The target is a rhodanese-related sulfurtransferase from Streptomyces.

Target sequence: MKEAENVLDWLQGWYSAQCNEDWEHEWGIKIDTLDNPGWSVRIDLGETDLEGHDFPRHDLKRGKDDWVMAWTSEMTFQAACGPGNLTEALTLFRKWAVENTPNERQDDHSPIPPAPDTAPSR

Starting minibinder sequence: SPAREEVERFLERNEDYLREEYGDDYEEFAEEFSEEYVEEAEEGEVDFAPIFLRAALDSGLVDEDRAYEIFNHLFPRGYR

Structure prediction before any mutation:
Amino acid sequence: MKEAENVLDWLQGWYSAQCNEDWEHEWGIKIDTLDNPGWSVRIDLGETDLEGHDFPRHDLKRGKDDWVMAWTSEMTFQAACGPGNLTEALTLFRKWAVENTPNERQDDHSPIPPAPDTAPSR
Amino acid sequence: SPAREEVERFLERNEDYLREEYGDDYEEFAEEFSEEYVEEAEEGEVDFAPIFLRAALDSGLVDEDRAYEIFNHLFPRGYR
Repeated sequence: MKEAENVLDWLQGWYSAQCNEDWEHEWGIKIDTLDNPGWSVRIDLGETDLEGHDFPRHDLKRGKDDWVMAWTSEMTFQAACGPGNLTEALTLFRKWAVENTPNERQDDHSPIPPAPDTAPSR
Repeated sequence: SPAREEVERFLERNEDYLREEYGDDYEEFAEEFSEEYVEEAEEGEVDFAPIFLRAALDSGLVDEDRAYEIFNHLFPRGYR
């Protein structure tokens, strides 16, 4: 499934790709609102292609209510952001996930595999 | 300063919870957070939430999962 125009459609596709009658019983995604306005995001990475990959902490503030922080911790992508920054936070996850996913899943227009001797997922 | 009084009120409001989570490290965390908040406030308008989260993650006094749980408990400081 290729990346959709909006990040929410992309996230649904990513989540569906993790579902194998096992992963979704242990892991998941959580998006909540913050009362000091904003959003918090938690995306479990265990047993996904992203497990073990590091997302260097992103910490950007452009003004009051306009901020985004994102990082990885213990097999989880975590983010928090201002009330208008949810799309931005999820876009950070999408970009990182695409960059760290085996190239076969990027679209039907399969690019040249970047990893040497790429084996099927184990 | 007015910023220091603001952060002190925030810490007093949440003291019982923060002492429970940070234990003996509470005073160290509170000092580091206060200094960061005051410093940022001198640069312009600031939000508590991102500065708290940065301080919690940078301090290393609890692990990052715990810091995020504490953050989500405090923001909002809502009714239960």

All structures, and all judgments of whether a substitution strengthens, weakens or preserves binding, are computed rather than measured.

## Candidate 1: Ala49 to Phe

The first candidate has phenylalanine in place of the binder's Ala49, a helix 3 residue that rests against the target's Asn36 and Trp67. With this substitution, predicted binding is weaker than for the starting design, which remains the reference, the best design so far. No reliable bound structure emerges, but a site that fits a methyl group may lack room for a ring.

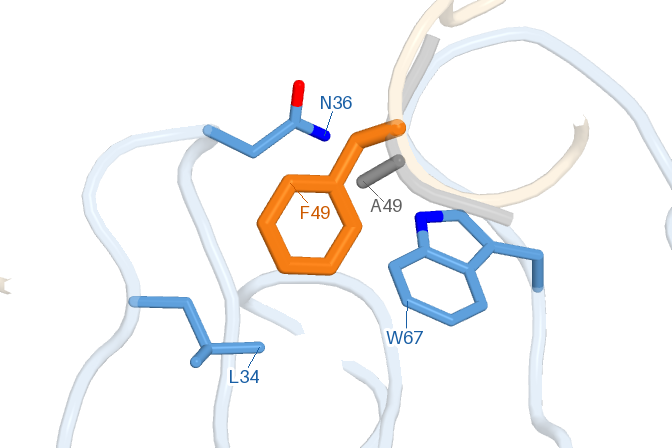
Phenylalanine (orange) replaces Ala49 (gray), with the target's Leu34, Asn36 and Trp67 in blue. Only one of the repeated predictions is pictured each time, with dashes for its possible hydrogen bonds; some don't hold up in repeat predictions, and the text doesn't count them.

## Candidate 2: Glu45 to Gln

Glutamine goes in place of Glu45, a binder loop residue lying against the target's Lys64. The model expects binding to fall sharply. The complex cannot be placed with confidence. Since the two side chains are nearly the same size, the loss of negative charge beside the lysine is a plausible cause.

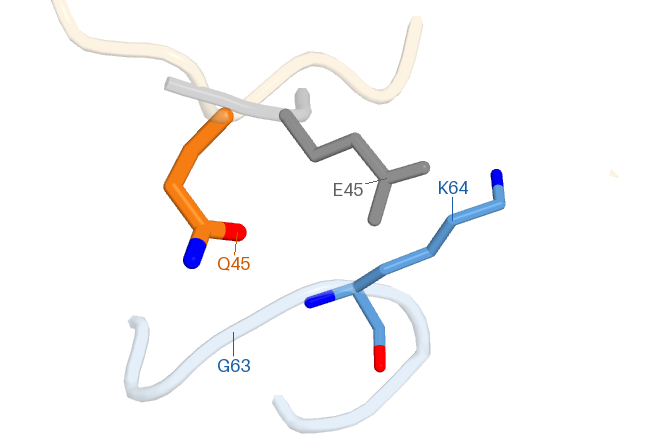
Glutamine in place of Glu45, overlaid on the earlier pose, near the target's Gly63 and Lys64.

## Candidate 3: Asp47 to Ser

In the same loop, serine stands in place of Asp47. The aspartate forms a salt bridge with the target's Lys64 and a hydrogen bond to the backbone of its Asp65, but also lies near that residue's negative charge. The predicted association is favored over the reference, and Ser47 is carried forward. Serine still touches Lys64 and hydrogen-bonds to its backbone and to the target's Asn36. A neutral hydroxyl probably supplies polar contacts without the repulsion.

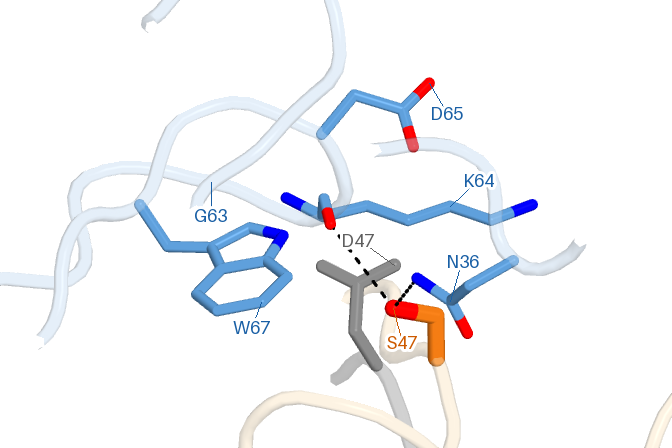
Serine in place of Asp47, with the target's Asn36, Lys64, Asp65 and Trp67.

## Candidate 4: Leu57 to Met

This candidate has methionine in place of Leu57, which sits on helix 3 against the target's Arg57 and Trp71. With methionine there, computed binding is weaker than for the reference. Only the Trp71 contact survives, although the binder's Arg77 gains a salt bridge with the target's Asp35. The flexible chain may fill the site less snugly than leucine.

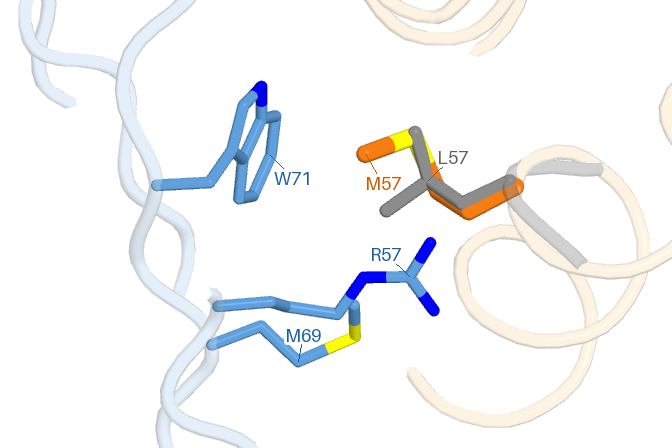
Methionine in place of Leu57, beside the target's Arg57, Met69 and Trp71.

## Candidate 5: Leu57 to Lys

Lysine in place of Leu57 alters the same contact with the target's Arg57 and Trp71. Binding is expected to fall. Lysine reaches Trp71 but brings a positive charge close to Arg57, and the binder's Tyr68 loses touch with the target's Ala79. Repulsion probably adds to the cost of giving up leucine's fit.

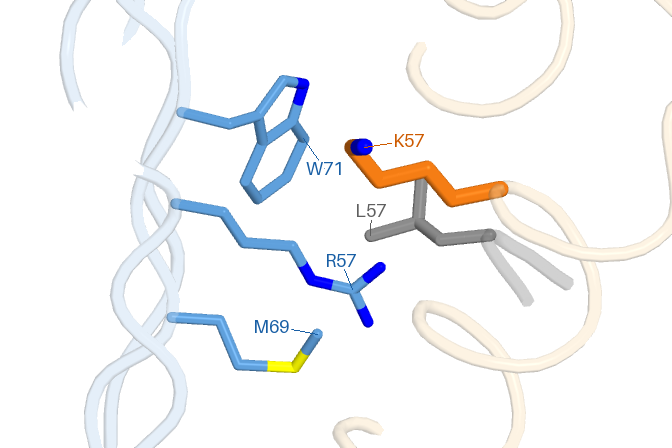
Lysine in place of Leu57, beside the target's Arg57, Met69 and Trp71.

## Candidate 6: Glu40 to Arg

On helix 2, arginine goes in place of Glu40, the salt-bridge partner of the target's Lys61. The modelled association is strongly disfavored relative to the reference. There is no dependable structure to inspect, but reversing the charge would presumably turn an attraction into a repulsion.

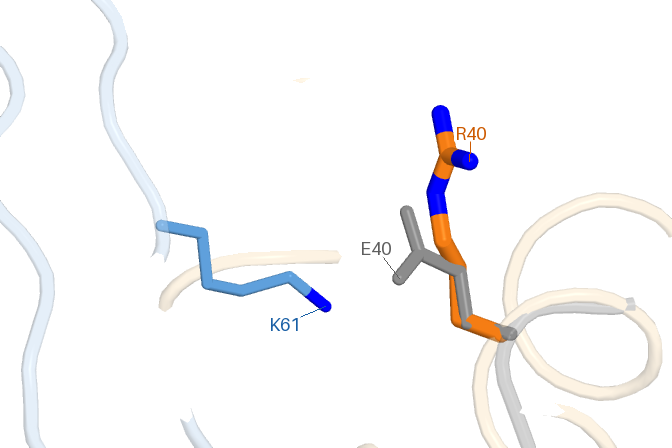
Arginine in place of Glu40, overlaid on the earlier pose, near the target's Lys61.

## Candidate 7: Phe71 to Tyr

Tyrosine in place of Phe71 adds a hydroxyl to a helix 4 ring that nestles against the target's Leu34 and Ala80. Predicted binding is far weaker than for the reference. The bound arrangement is uncertain, though a likely reason is that the hydroxyl must shed water and find room among nonpolar side chains that cannot hydrogen-bond to it.

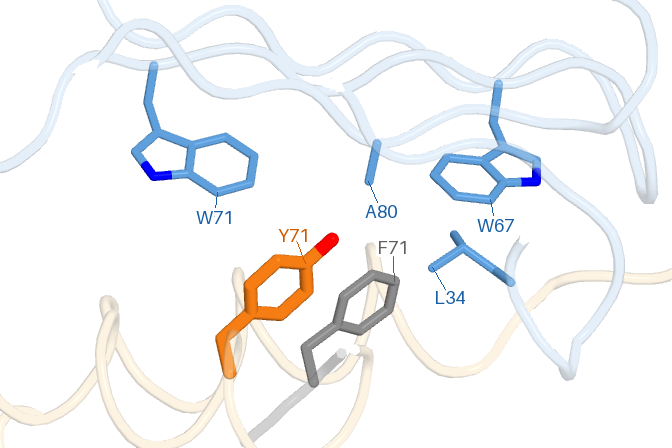
Tyrosine in place of Phe71, with the target's Leu34, Trp67, Trp71 and Ala80.

## Candidate 8: Tyr68 to Gln

Also on helix 4, glutamine stands in place of Tyr68. The tyrosine lies against the target's Trp71, Gln78 and Ala79 and hydrogen-bonds to the target backbone at Val41 and Ala79. The model expects binding to fall. Glutamine touches Trp71 and Gln78 and hydrogen-bonds to the latter, but loses Val41 and Ala79. A slim polar chain seems a poor replacement for the broad ring.

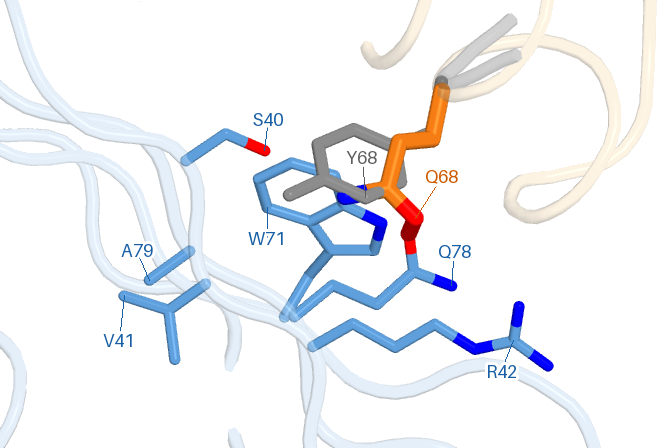
Glutamine in place of Tyr68, with the target's Val41, Trp71, Gln78 and Ala79.

## Candidate 9: Tyr68 to Phe

Phenylalanine in place of Tyr68 keeps the ring and removes the hydroxyl that bonds to the target backbone. The predicted association is favored over the reference, so Phe68 joins Ser47. The ring retains its contacts with the target's Trp71, Gln78 and Ala79, suggesting that packing matters more here than the hydrogen bonds. The binder's Asp65 may also contribute, as it gains a salt bridge with the target's Arg42 and escapes the like charge of its Glu74.

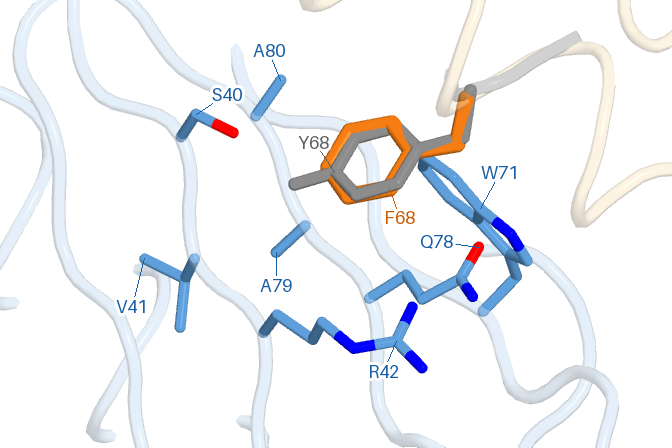
Phenylalanine in place of Tyr68, with the target's Val41, Arg42, Trp71, Gln78 and Ala79.

## Candidate 10: Arg80 to Tyr

At the binder's C-terminus, tyrosine goes in place of Arg80, which only grazes the target's Asp35. Computed binding is about the same as for the reference, and the substitution is not kept. Tyrosine finds no lasting contact, so this position probably contributes little to the interface.

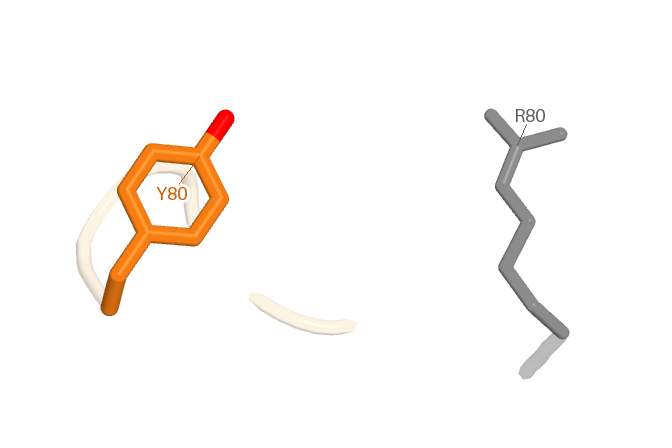
Tyrosine in place of Arg80, with the earlier binder overlaid on the new pose and no target residue near enough to draw.

## Candidate 11: Pro76 to Val

This candidate has valine in place of Pro76, which contacts the target's Leu34 from the loop after helix 4. The model expects binding to rise substantially, and the reference now carries Ser47, Phe68 and Val76. Valine lies against the target's Asp32 instead. Elsewhere, the binder's Ser47 loses its hydrogen bond to the target's Lys64 backbone, and its Ala49 parts from the target's Trp67. These contacts hardly explain so large a gain. Removing proline's constraint may let the loop settle better.

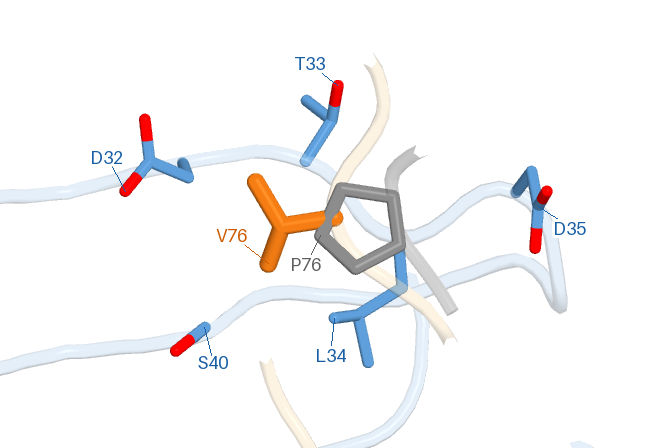
Valine in place of Pro76, with the target's Asp32, Thr33, Leu34 and Asp35.

## Candidate 12: Phe68 to Leu

Leucine stands in place of Phe68, whose ring now spans the target's Val41, Trp71, Gln78 and Ala79. The modelled association is disfavored relative to the reference. Like glutamine, leucine reaches only Trp71 and Gln78. Hydrophobic character alone appears insufficient without the length and flat face of the ring.

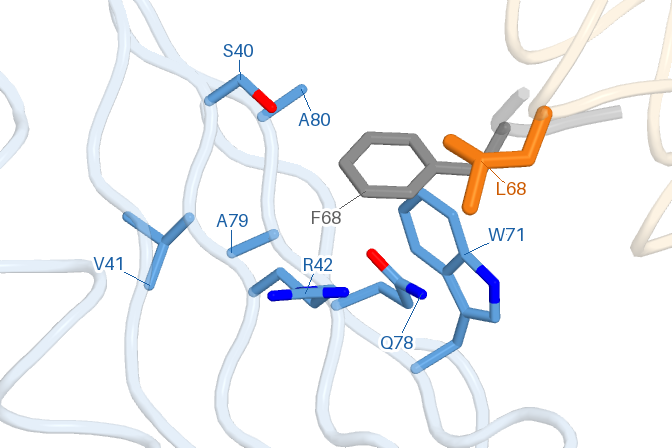
Leucine in place of Phe68, with the target's Val41, Trp71, Gln78 and Ala79.

## Candidate 13: Ala49 to Gln

Glutamine goes in place of Ala49, which touches the target's Asn36 and hydrogen-bonds to it through the binder backbone. With this substitution, predicted binding is weaker than for the reference. Glutamine bonds to the Asn36 backbone and reaches the target's Trp67, but the binder's Ser47 loses its own bond to Asn36. As with phenylalanine here, extra bulk may disturb a close fit.

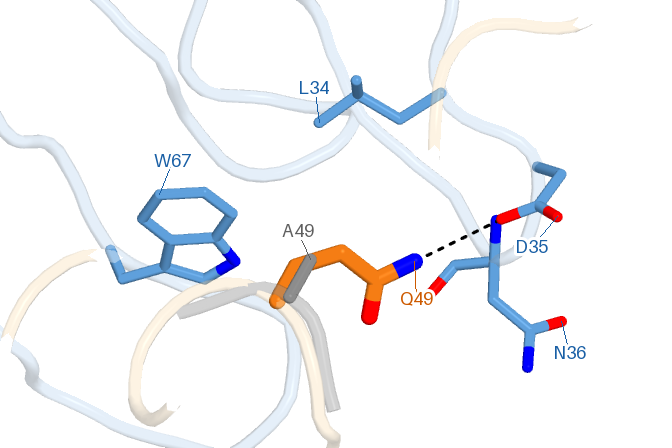
Glutamine in place of Ala49, with the target's Leu34, Asp35, Asn36 and Trp67.

## Candidate 14: Pro50 to Met

Methionine in place of Pro50 changes a helix 3 residue that leans on the target's Trp67. Binding is expected to hold, and the reference keeps proline. Methionine preserves that contact and extends to the target's Lys61. The added packing may be offset by the cost of ordering a flexible side chain.

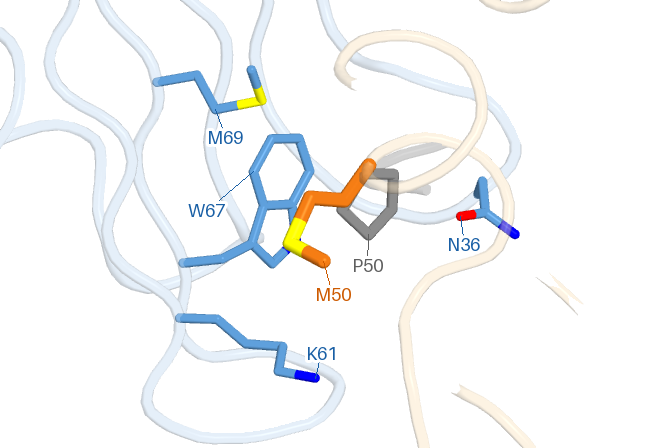
Methionine in place of Pro50, with the target's Lys61, Trp67 and Met69.

## Candidate 15: Leu57 to Glu

Glutamate goes in place of Leu57, next to the target's Arg57 and Trp71. The computed association is disfavored relative to the reference. Glutamate touches only Trp71 and forms no salt bridge with the arginine. It apparently gives up nonpolar packing without gaining a charge pair in return.

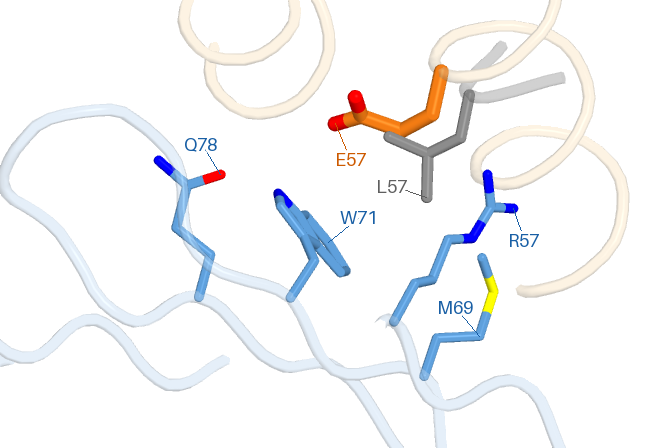
Glutamate in place of Leu57, with the target's Arg57, Met69, Trp71 and Gln78.

## Candidate 16: Leu57 to Trp

Tryptophan in place of Leu57 brings a large ring system to the contact with the target's Arg57 and Trp71. Predicted binding is weaker than for the reference. Both partners remain in touch, so the contacts give no clear explanation. The binder's Arg54 does part from the target's Met69, hinting that the bulk shifts neighboring residues.

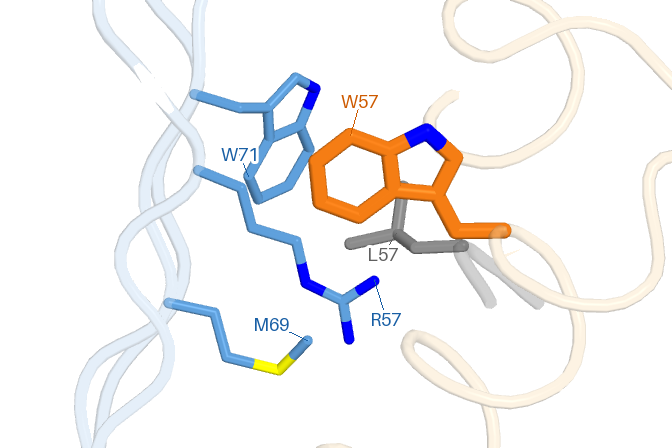
Tryptophan in place of Leu57, beside the target's Arg57, Met69 and Trp71.

## Candidate 17: Glu64 to Ile

On helix 4, isoleucine stands in place of Glu64, which rests on the target's Trp71. The model expects binding to hold, and the reference is unchanged. Isoleucine merely brushes the target's Trp71, Thr72, Ser73 and Gln78. Neither side chain seems to contribute decisively.

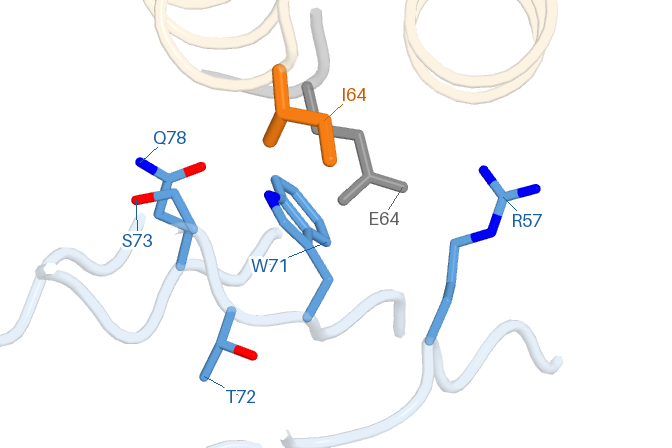
Isoleucine in place of Glu64, with the target's Trp71, Thr72, Ser73 and Gln78.

## Candidate 18: Pro50 to Ile

Isoleucine goes in place of Pro50, the neighbor of the target's Trp67. The predicted association is disfavored relative to the reference. Isoleucine contacts the target's Lys61, Trp67 and Met69, while the binder's Ser47 and Glu64 lose their packing against the target's Lys64 and Trp71, respectively. Since methionine is tolerated, the difficulty may be branching close to the backbone rather than size.

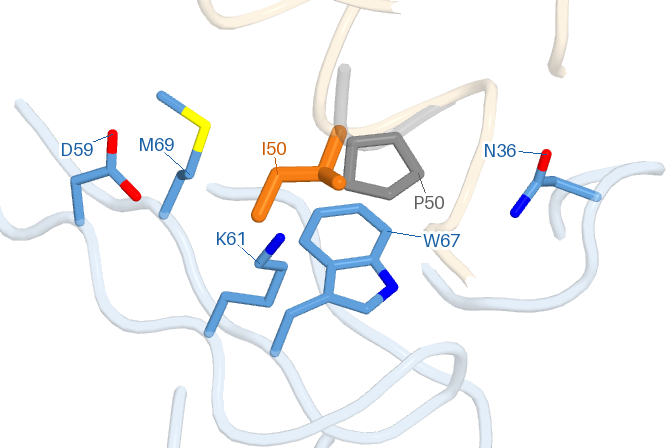
Isoleucine in place of Pro50, with the target's Lys61, Trp67 and Met69.

## The resulting design

The best design is candidate 11, with serine in place of Asp47, phenylalanine in place of Tyr68 and valine in place of Pro76. Its interface is modelled with confidence, and its predicted binding is far stronger than that of the starting design.

Final sequence: SPAREEVERFLERNEDYLREEYGDDYEEFAEEFSEEYVEEAEEGEVSFAPIFLRAALDSGLVDEDRAFEIFNHLFVRGYR

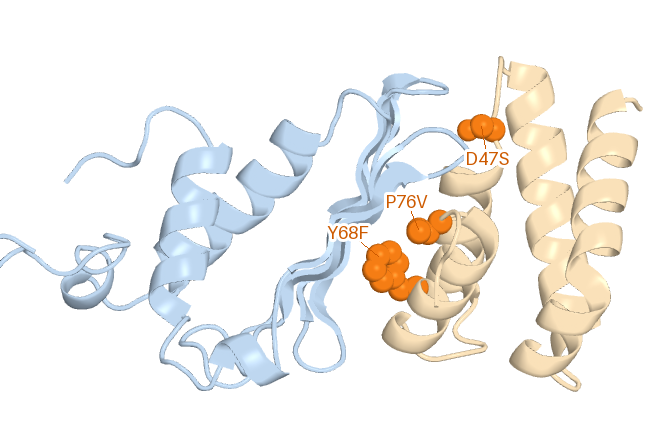
The whole final complex, with the target in pale blue, the binder in pale orange and the side chains that differ from the start as orange spheres.

Against this target, the predictions favor a closely fitted nonpolar center. Binder position 68 does best with phenylalanine across the target's Val41, Trp71, Gln78 and Ala79, and position 71 with phenylalanine against its Leu34 and Ala80. At binder position 57, leucine suits the target's Arg57 and Trp71 better than any alternative tried. Position 49 favors a small side chain, and position 50 accepts proline or methionine.

Around this center, the predictions favor glutamate at binder positions 40 and 45, facing the target's Lys61 and Lys64, a small neutral hydrogen-bonding residue at 47, and valine over proline at 76. Binder positions 64 and 80 each tolerate the substitution tried. The features to avoid in the binder are a ring hydroxyl at 68 or 71, a smaller side chain at 68, bulk at 49, isoleucine at 50, charge or extra length at 57, and the loss of negative charge at 40 or 45.